# Mutating a nanobody against a sigma factor 70 region 4 protein

The target is an RNA polymerase sigma factor 70 region 4 type 2 domain-containing protein from Chromobacteriaceae.

Target sequence: MKLEQFNHVADLIGLKKQSREAVWLMEIDGMTGYAAAKQLDISESTVSRAHARFRRAIKELNAMASHLPLETR

Starting nanobody, numbered sequentially along the chain: EVQLVESGGGVVQPGGSLRLSCAASGFAISISMMYWYRQAAGIERELIARIGVFGVAYYVDSVKGRFTISRDNSENTMYLQMNSLRAEDTGLYYCAKLKRGPNPDEPDDIWGQGTLVTVSS

Predicted complex (target, then binder):
Amino acid sequence: MKLEQFNHVADLIGLKKQSREAVWLMEIDGMTGYAAAKQLDISESTVSRAHARFRRAIKELNAMASHLPLETR
Amino acid sequence: EVQLVESGGGVVQPGGSLRLSCAASGFAISISMMYWYRQAAGIERELIARIGVFGVAYYVDSVKGRFTISRDNSENTMYLQMNSLRAEDTGLYYCAKLKRGPNPDEPDDIWGQGTLVTVSS
């Protein structure tokens, strides 16, 4: 996932800087939620909730993309 | 090739200031968590600061309020502004991009060669 795509989704769901950093570390760098929380000095529960919101948004957008057929032929 | 090059080190009096630069090539700092470490003689390298992709910065207590980490993504360069320097800040300063998790696709640690900062009393 590119930075621009990540930021669009993060903006859509209103992730603030610290939560956004945590979700980036998990999604792009493969860090665990525990490690990301420790790196950023925030609670694991905050990270877990932000990550779940991000993942849900991705699933919703992917589902919507498959049902938006207004293409020219 | 992947490379980090530090610059801006020198000799300065206590209370003085220096600005270190870390120029990256072969990867984008805009999508990386970046680190500053320092090493005094006879001591292991110690973390002093890090900055995340979205600008979230961390500092160890000994430099908090005196040092500022920043970056310029258009120049692919990270900076460390060091103010109110003390004798104990003397050491070799490294920038790094470190592997942070078990992801097998994440590249190994990348270290610069370091830039020497001497605070002479």
């Amino acid at each position: 996932m590119k930075l621009e795509q990540f930021n669009h989704v993060a903006d859509l769901i209103g992730l603030k800087k610290q939560s956004r950093e945590a979700v980036w570390l998990m999604e792009i760098d493969g860090m665990t939620g525990y490690a990301a929380a420790k790196q950023l000095d925030i609670s694991e529960s905050t990270v877990s909730r932000a990550h779940a919101r991000f993942r849900r948004a991705i699933k919703e957008l992917n589902a919507m993309a498959s049902h938006l057929p207004l293409e020219t032929r | 090739e992947v490379q980090l090059v530090e610059s801006g080190g020198g000799v300065v009096q206590p209370g003085g200031s220096l600005r270190l630069s870390c120029a990256a090539s072969g990867f984008a700092i805009s999508i990386s968590m970046m680190y500053w470490y320092r090493q005094a003689a006879g001591i292991e390298r110690e973390l002093i600061a890090r900055i995340g992709v979205f600008g979230v910065a961390y500092y160890v207590d000994s430099v908090k309020g005196r040092f500022t980490i920043s970056r310029d993504n258009s120049e692919n360069t990270m900076y460390l502004q060091m103010n109110s320097l003390r004798a104990e800040d003397t050491g070799l300063y490294y920038c790094a991009k470190l592997k942070r998790g078990p992801n097998p696709d994440e590249p190994d640690d990348i270290w610069g060669q370091g830039t020497l900062v001497t605070v002479s009393s």

All structures and outcomes below were computed with a structure prediction model rather than measured, so real binding may differ.

## Trial 1: P104M

The starting nanobody served as the first template, meaning the best design so far. Its CDR3 residue P104, which had no steady contact with the target, was changed to methionine. Predicted affinity stayed about the same, and the template was kept. M104 only grazed target A35, while binder Y35 and P102 gained packing against target Q39, apparently too little to matter.

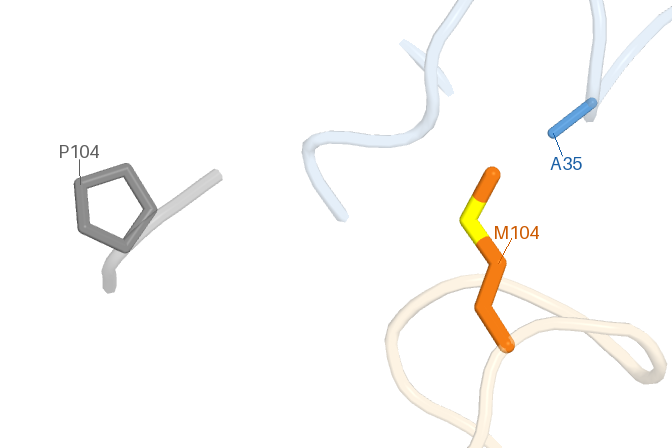
P104M beside target A35, with the old binder laid onto the new pose, the old side chain in gray, the new one in orange and the target in blue. Only one of the repeated predictions is pictured each time, with dashes for its possible hydrogen bonds; the description keeps to bonds found in a majority of the models.

## Trial 2: I31E

In CDR1, I31 rested against target L3 and W24, both hydrophobic helix residues. Replacing it with glutamate was predicted to be tolerated, and the template did not change. E31 lost L3 and kept only a light touch on W24, which suggests that the isoleucine's packing contributed little.

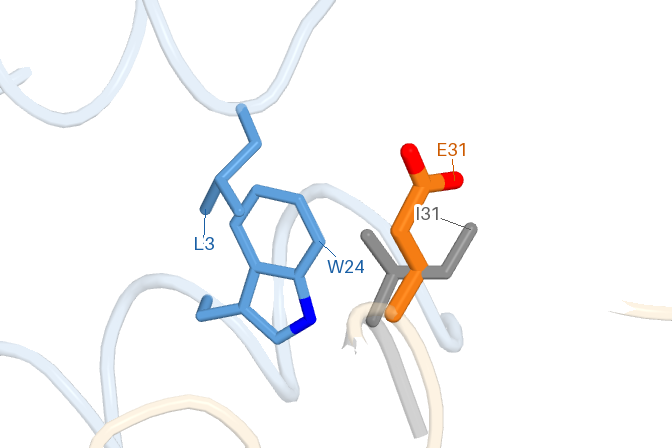
I31E with target L3 and W24.

## Trial 3: F54R

F54 in CDR2 packed against target L3, F6, R20, E21 and W24, and its backbone hydrogen-bonded to E21. With arginine in its place, predicted affinity fell. The variant could not be placed on the target with confidence, so its contacts are unknown. A flexible cation is probably a poor substitute for an aromatic ring in a largely hydrophobic patch, especially beside the positive charge of target R20.

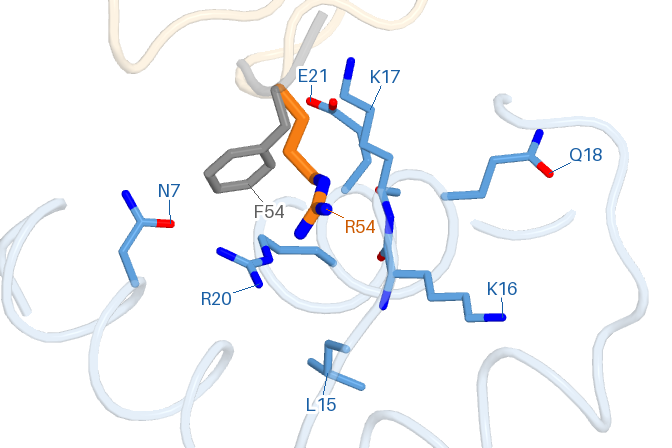
F54R laid onto the template's pose, with target residues including N7, K17, R20 and E21.

## Trial 4: V56T

V56, also in CDR2, lay against target K17, Q18 and E21. It was mutated to threonine, which swaps a methyl group for a hydroxyl. The variant performed on a par with the template in silico and was not carried forward. T56 hydrogen-bonded to target E21 and packed against E21 and L40, so the new contacts may have roughly offset those lost.

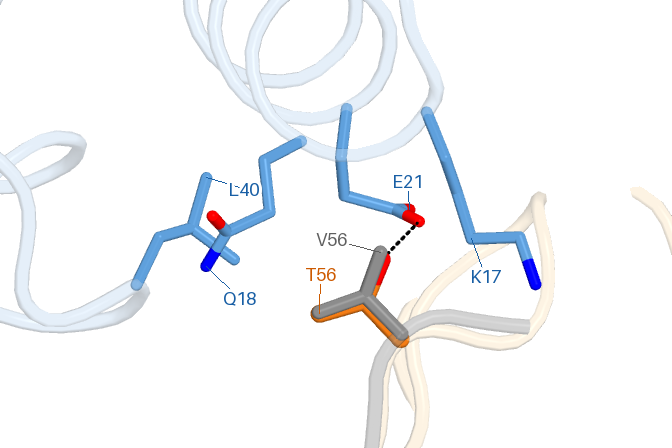
V56T among target K17, Q18, E21 and L40.

## Trial 5: V56K

The same valine, in contact with target K17, Q18 and E21, was next changed to lysine. Predicted affinity decreased, and no reliable binding pose emerged. Although target E21 offered an opposite charge, the long side chain may have been hard to fit or repelled by target K17. Together with the threonine result, this suggests that the position suits a compact residue.

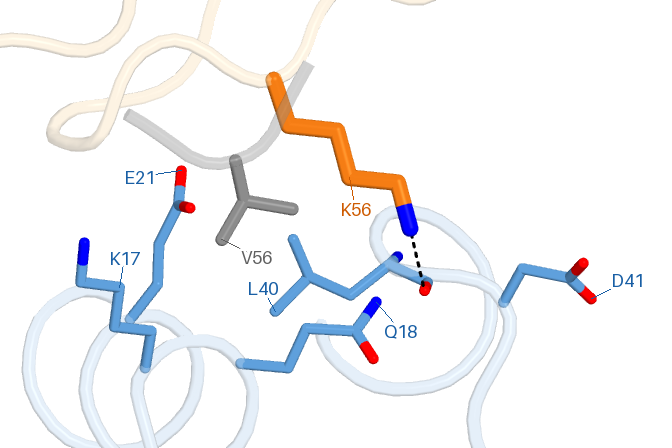
V56K with target K17, Q18, E21, L40 and D41.

## Trial 6: E106H

Histidine replaced E106, a CDR3 residue that just brushed target D29. Predicted affinity was essentially unchanged, so the template stayed. H106 made no consistent contact, though binder P102 gained packing on target Q39. Removing an acid near an aspartate can relieve repulsion, but these side chains probably interacted too little for that to help.

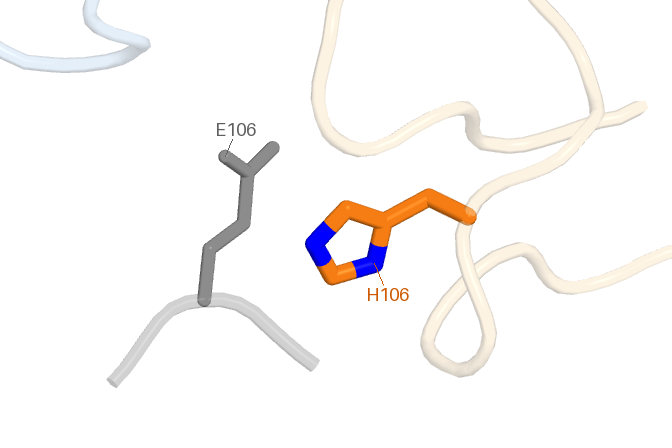
E106H with the old binder laid onto the new pose and no target residue close enough to draw.

## Trial 7: M33W

M33 in CDR1 packed against target L25 and was mutated to tryptophan. Predicted affinity rose sharply, and this variant became the template.

W33 kept the L25 contact, extended its packing to target E21, Q39 and L40, and hydrogen-bonded to E21. The backbone of binder G55 also gained a hydrogen bond to E21, while binder V56 lost its contact with target Q18. The indole probably suits this site because its broad, rigid face can span the leucines while its NH donates a hydrogen bond to the glutamate. Methionine offers neither that breadth nor a side-chain donor.

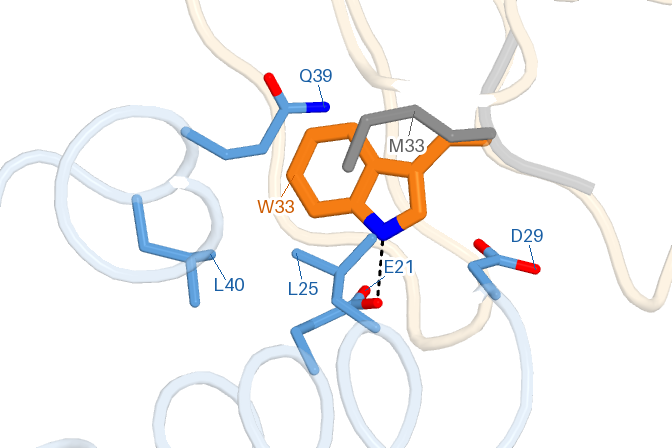
M33W with target E21, L25, D29, Q39 and L40.

## Trial 8: W33A

The template's W33, hydrogen-bonded to target E21 and packed against E21, L25, Q39 and L40, was changed to alanine. The variant underperformed by a wide margin in silico. A33 had no lasting contact with the target. Binder I31 also came off target W24, and binder Y35 and R50 lost hydrogen bonds to target Q39, although the backbone of binder V56 gained one to E21. A methyl group presumably left a gap, which may have loosened the neighboring contacts too.

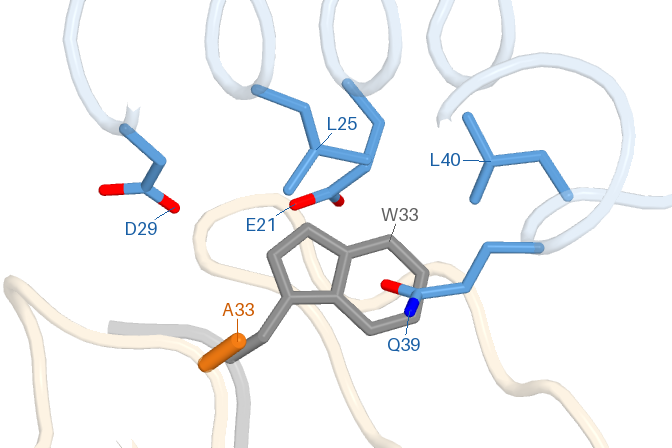
W33A with target E21, L25, D29, Q39 and L40.

## Trial 9: W33Q

Glutamine was then tried in place of W33, whose ring spanned target E21, L25, Q39 and L40. Predicted affinity was far lower. Q33 only skimmed target E21, L25 and D29, and the same neighboring contacts were lost as with alanine. Binder R50 bonded to the side chain of target Q39 instead of its backbone, and binder V56 gained contacts with target E21 and L40. Glutamine can donate a hydrogen bond, but that ability seems insufficient without a large nonpolar surface.

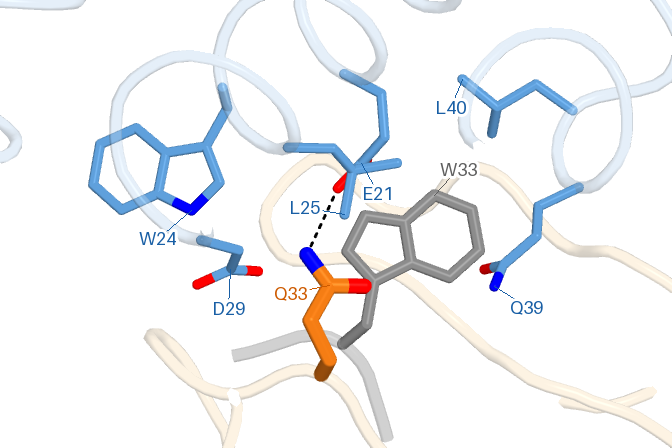
W33Q with target E21, W24, L25, D29, Q39 and L40.

## Trial 10: P104M

P104 in CDR3 still had no steady target contact in the template carrying W33, and it was again mutated to methionine. The mutation was predicted to be tolerated but was not kept. M104 found no stable partner either, which likely explains the lack of effect.

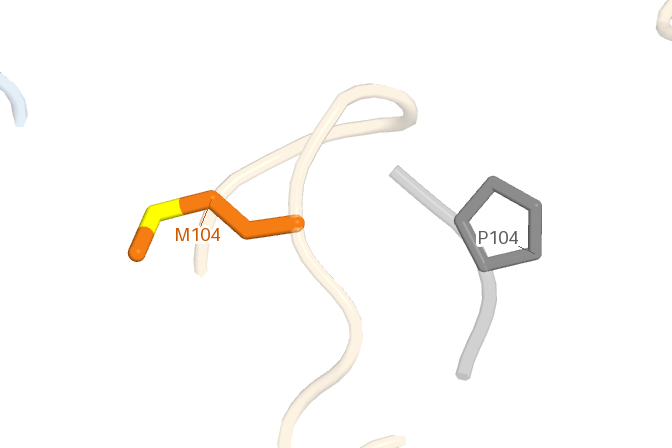
P104M with the old binder laid onto the new pose and no target residue within drawing range.

## Trial 11: I31E

The CDR1 mutation I31E was also repeated on this template, where I31 packed against target L3 and W24. Predicted affinity held level, and isoleucine stayed. This time E31 packed against both residues, presumably through its methylene groups, with the charge left free to face solvent.

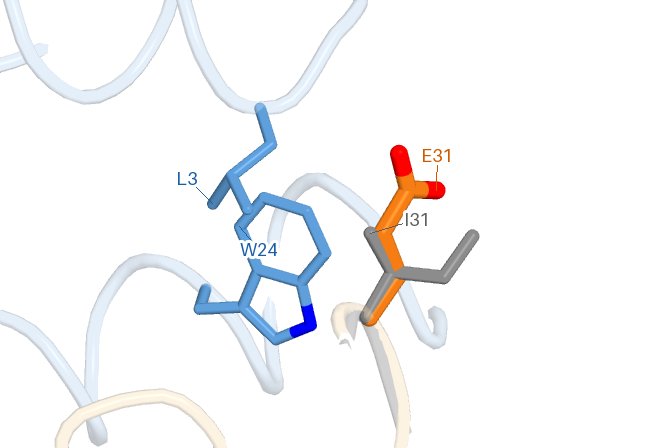
I31E in the W33 background, beside target L3 and W24.

## Trial 12: W33L

Leucine took the place of W33, which hydrogen-bonded to target E21 and also touched L25, Q39 and L40. The mutation was predicted to be highly damaging. L33 reached only L25, as methionine had, while binder V56 picked up packing on target Q18 and a backbone hydrogen bond to E21. Hydrophobicity alone therefore seemed inadequate. Of the residues tried here, only tryptophan combined a broad surface with a hydrogen bond donor.

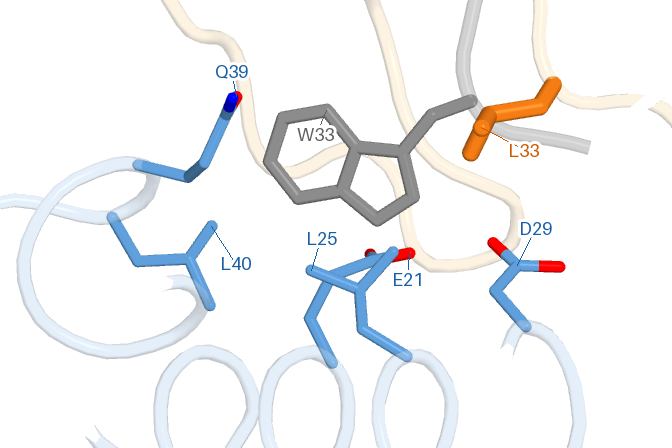
W33L with target E21, L25, D29, Q39 and L40.

## Trial 13: G52F

G52 in CDR2, in marginal contact with target E21, was mutated to phenylalanine. Predicted affinity fell steeply, and the model gave no trustworthy arrangement of the complex. The backbones of binder V53, F54 and G55 all hydrogen-bonded to E21 in the template, so a bulky ring next to them may have blocked that close approach.

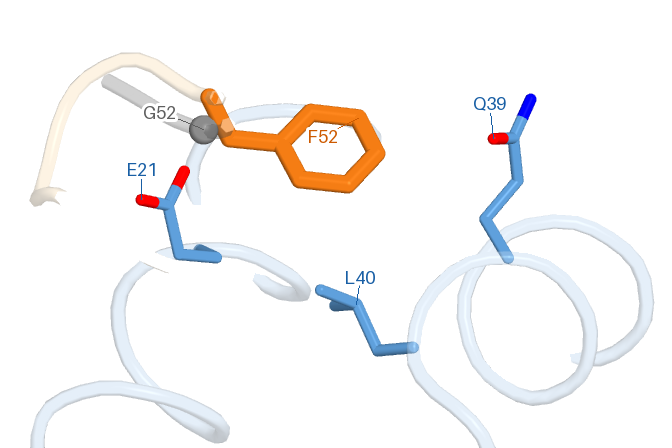
G52F with target E21, Q39 and L40.

## Trial 14: G52R

The same glycine at the edge of target E21 was changed to arginine. This variant greatly underperformed in silico, and its pose was also uncertain. The possibility of a salt bridge to E21 did not rescue it. Since both an aromatic and a charged residue fared badly, the likely cause is a lack of room or a loop shape that depends on glycine.

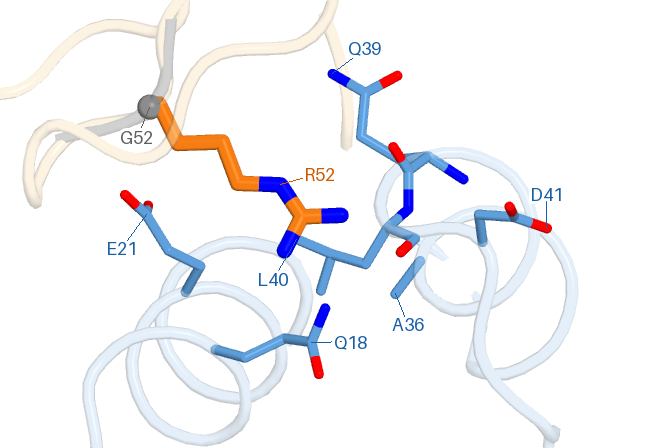
G52R laid onto the template's pose, with target Q18, E21, A36, Q39, L40 and D41.

## Trial 15: F54D

Aspartate replaced F54, the CDR2 residue nestled among target L3, F6, R20, E21 and W24. There was a large decrease in predicted affinity, and the binding mode was left unresolved. Aspartate probably gave up most of the ring's packing while bringing a negative charge close to E21. As arginine was also unfavorable, loss of the aromatic surface is the simplest shared explanation.

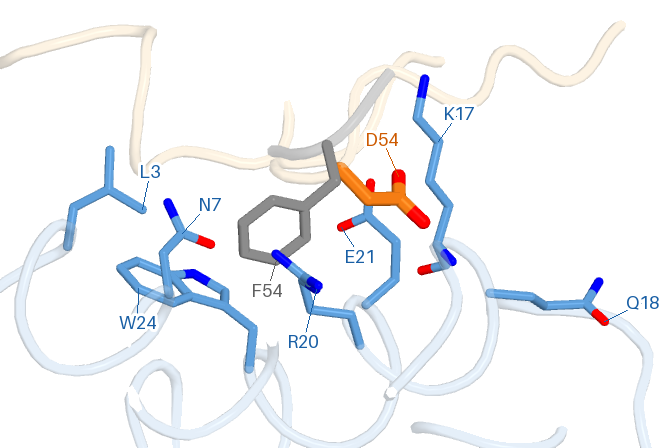
F54D laid onto the template's pose, with target residues including L3, R20, E21 and W24.

## Trial 16: D109L

D109 in CDR3 had no steady contact with the target and was mutated to leucine. The variant outperformed the template in silico and replaced it, carrying both M33W and D109L forward.

L109 did not engage the target either, so its own contacts do not explain the result. Elsewhere, binder L98 gained packing on target D29 and M31, and binder Y35 on target Q39. Exchanging a charge for a nonpolar side chain may have altered how CDR3 sat against the rest of the nanobody.

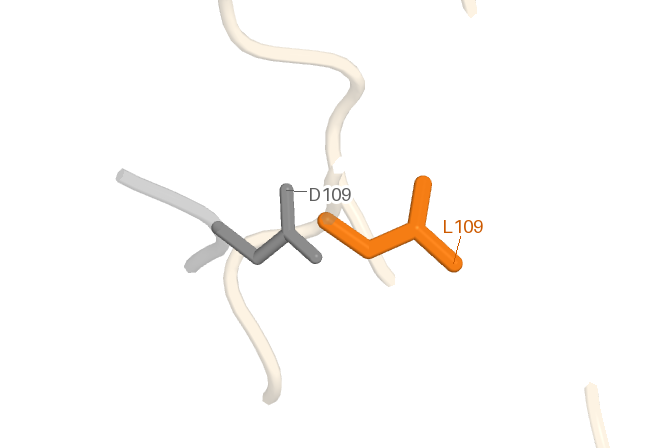
D109L, with no target residue near enough to draw.

## Trial 17: P104M

In the template carrying W33 and L109, the CDR3 residue P104 lightly touched target T32 and A35. It was mutated to methionine once more. Predicted affinity increased, and the mutation was kept.

M104 packed against target M31, and its backbone hydrogen-bonded to the backbones of target G30 and T32 as well as to the T32 side chain. Binder N103 added a backbone-to-backbone bond with G30. Binder R100 traded a hydrogen bond to the backbone of target I28 for packing on that residue and a salt bridge with target D29.

Proline restricts the backbone and lacks an amide NH, so removing it plausibly let CDR3 pair with this target loop. The same mutation was neutral in trials 1 and 10, which suggests that D109L first had to position CDR3.

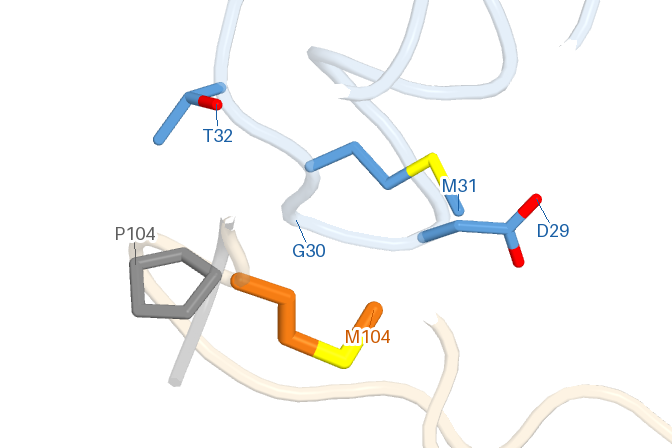
P104M with target D29, G30, M31 and T32.

## The resulting design

The best design overall carried M33W, D109L and P104M. Its predicted affinity was far higher than that of the starting nanobody, and its interface was modelled with confidence.

Final sequence: EVQLVESGGGVVQPGGSLRLSCAASGFAISISWMYWYRQAAGIERELIARIGVFGVAYYVDSVKGRFTISRDNSENTMYLQMNSLRAEDTGLYYCAKLKRGPNMDEPDLIWGQGTLVTVSS

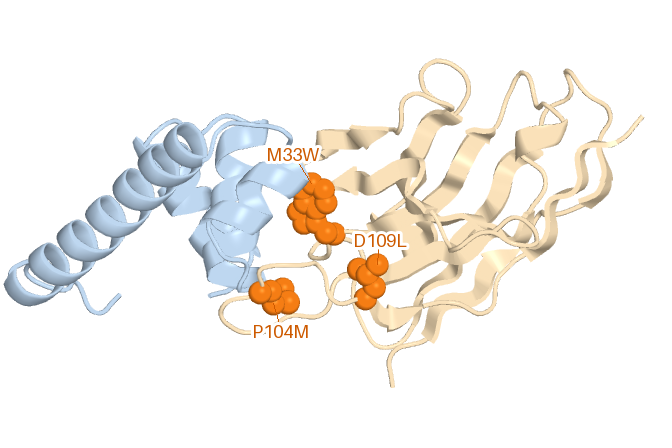
The whole complex, with the target in pale blue, the binder in pale orange and the side chains from M33W, D109L and P104M as orange spheres.

## What this target wants from a binder

The predictions favor aromatic anchors at binder positions 33 and 54, set against the target's helices. Tryptophan at 33 covered target L25, Q39 and L40 while bonding to E21, and phenylalanine at 54 covered the patch around target L3, F6 and W24. Around them, the CDR2 backbone hydrogen-bonded to target E21, and binder Y35 and R50 to target Q39. Glycine is favored at binder position 52, and a compact valine or threonine at 56.

In CDR3, the predictions favor a backbone free to pair with target D29 through T32, with binder L98 and M104 packing on target M31 and binder R100 meeting the charge of D29. Methionine at 104 helped only once leucine was present at 109, so a neutral mutation can deserve another test after its loop has changed. Binder position 31 tolerated glutamate and 106 tolerated histidine, both without benefit.

On these predictions, the things to avoid in the binder are smaller residues at 33, charged residues at 54, bulky side chains at 52 and lysine at 56.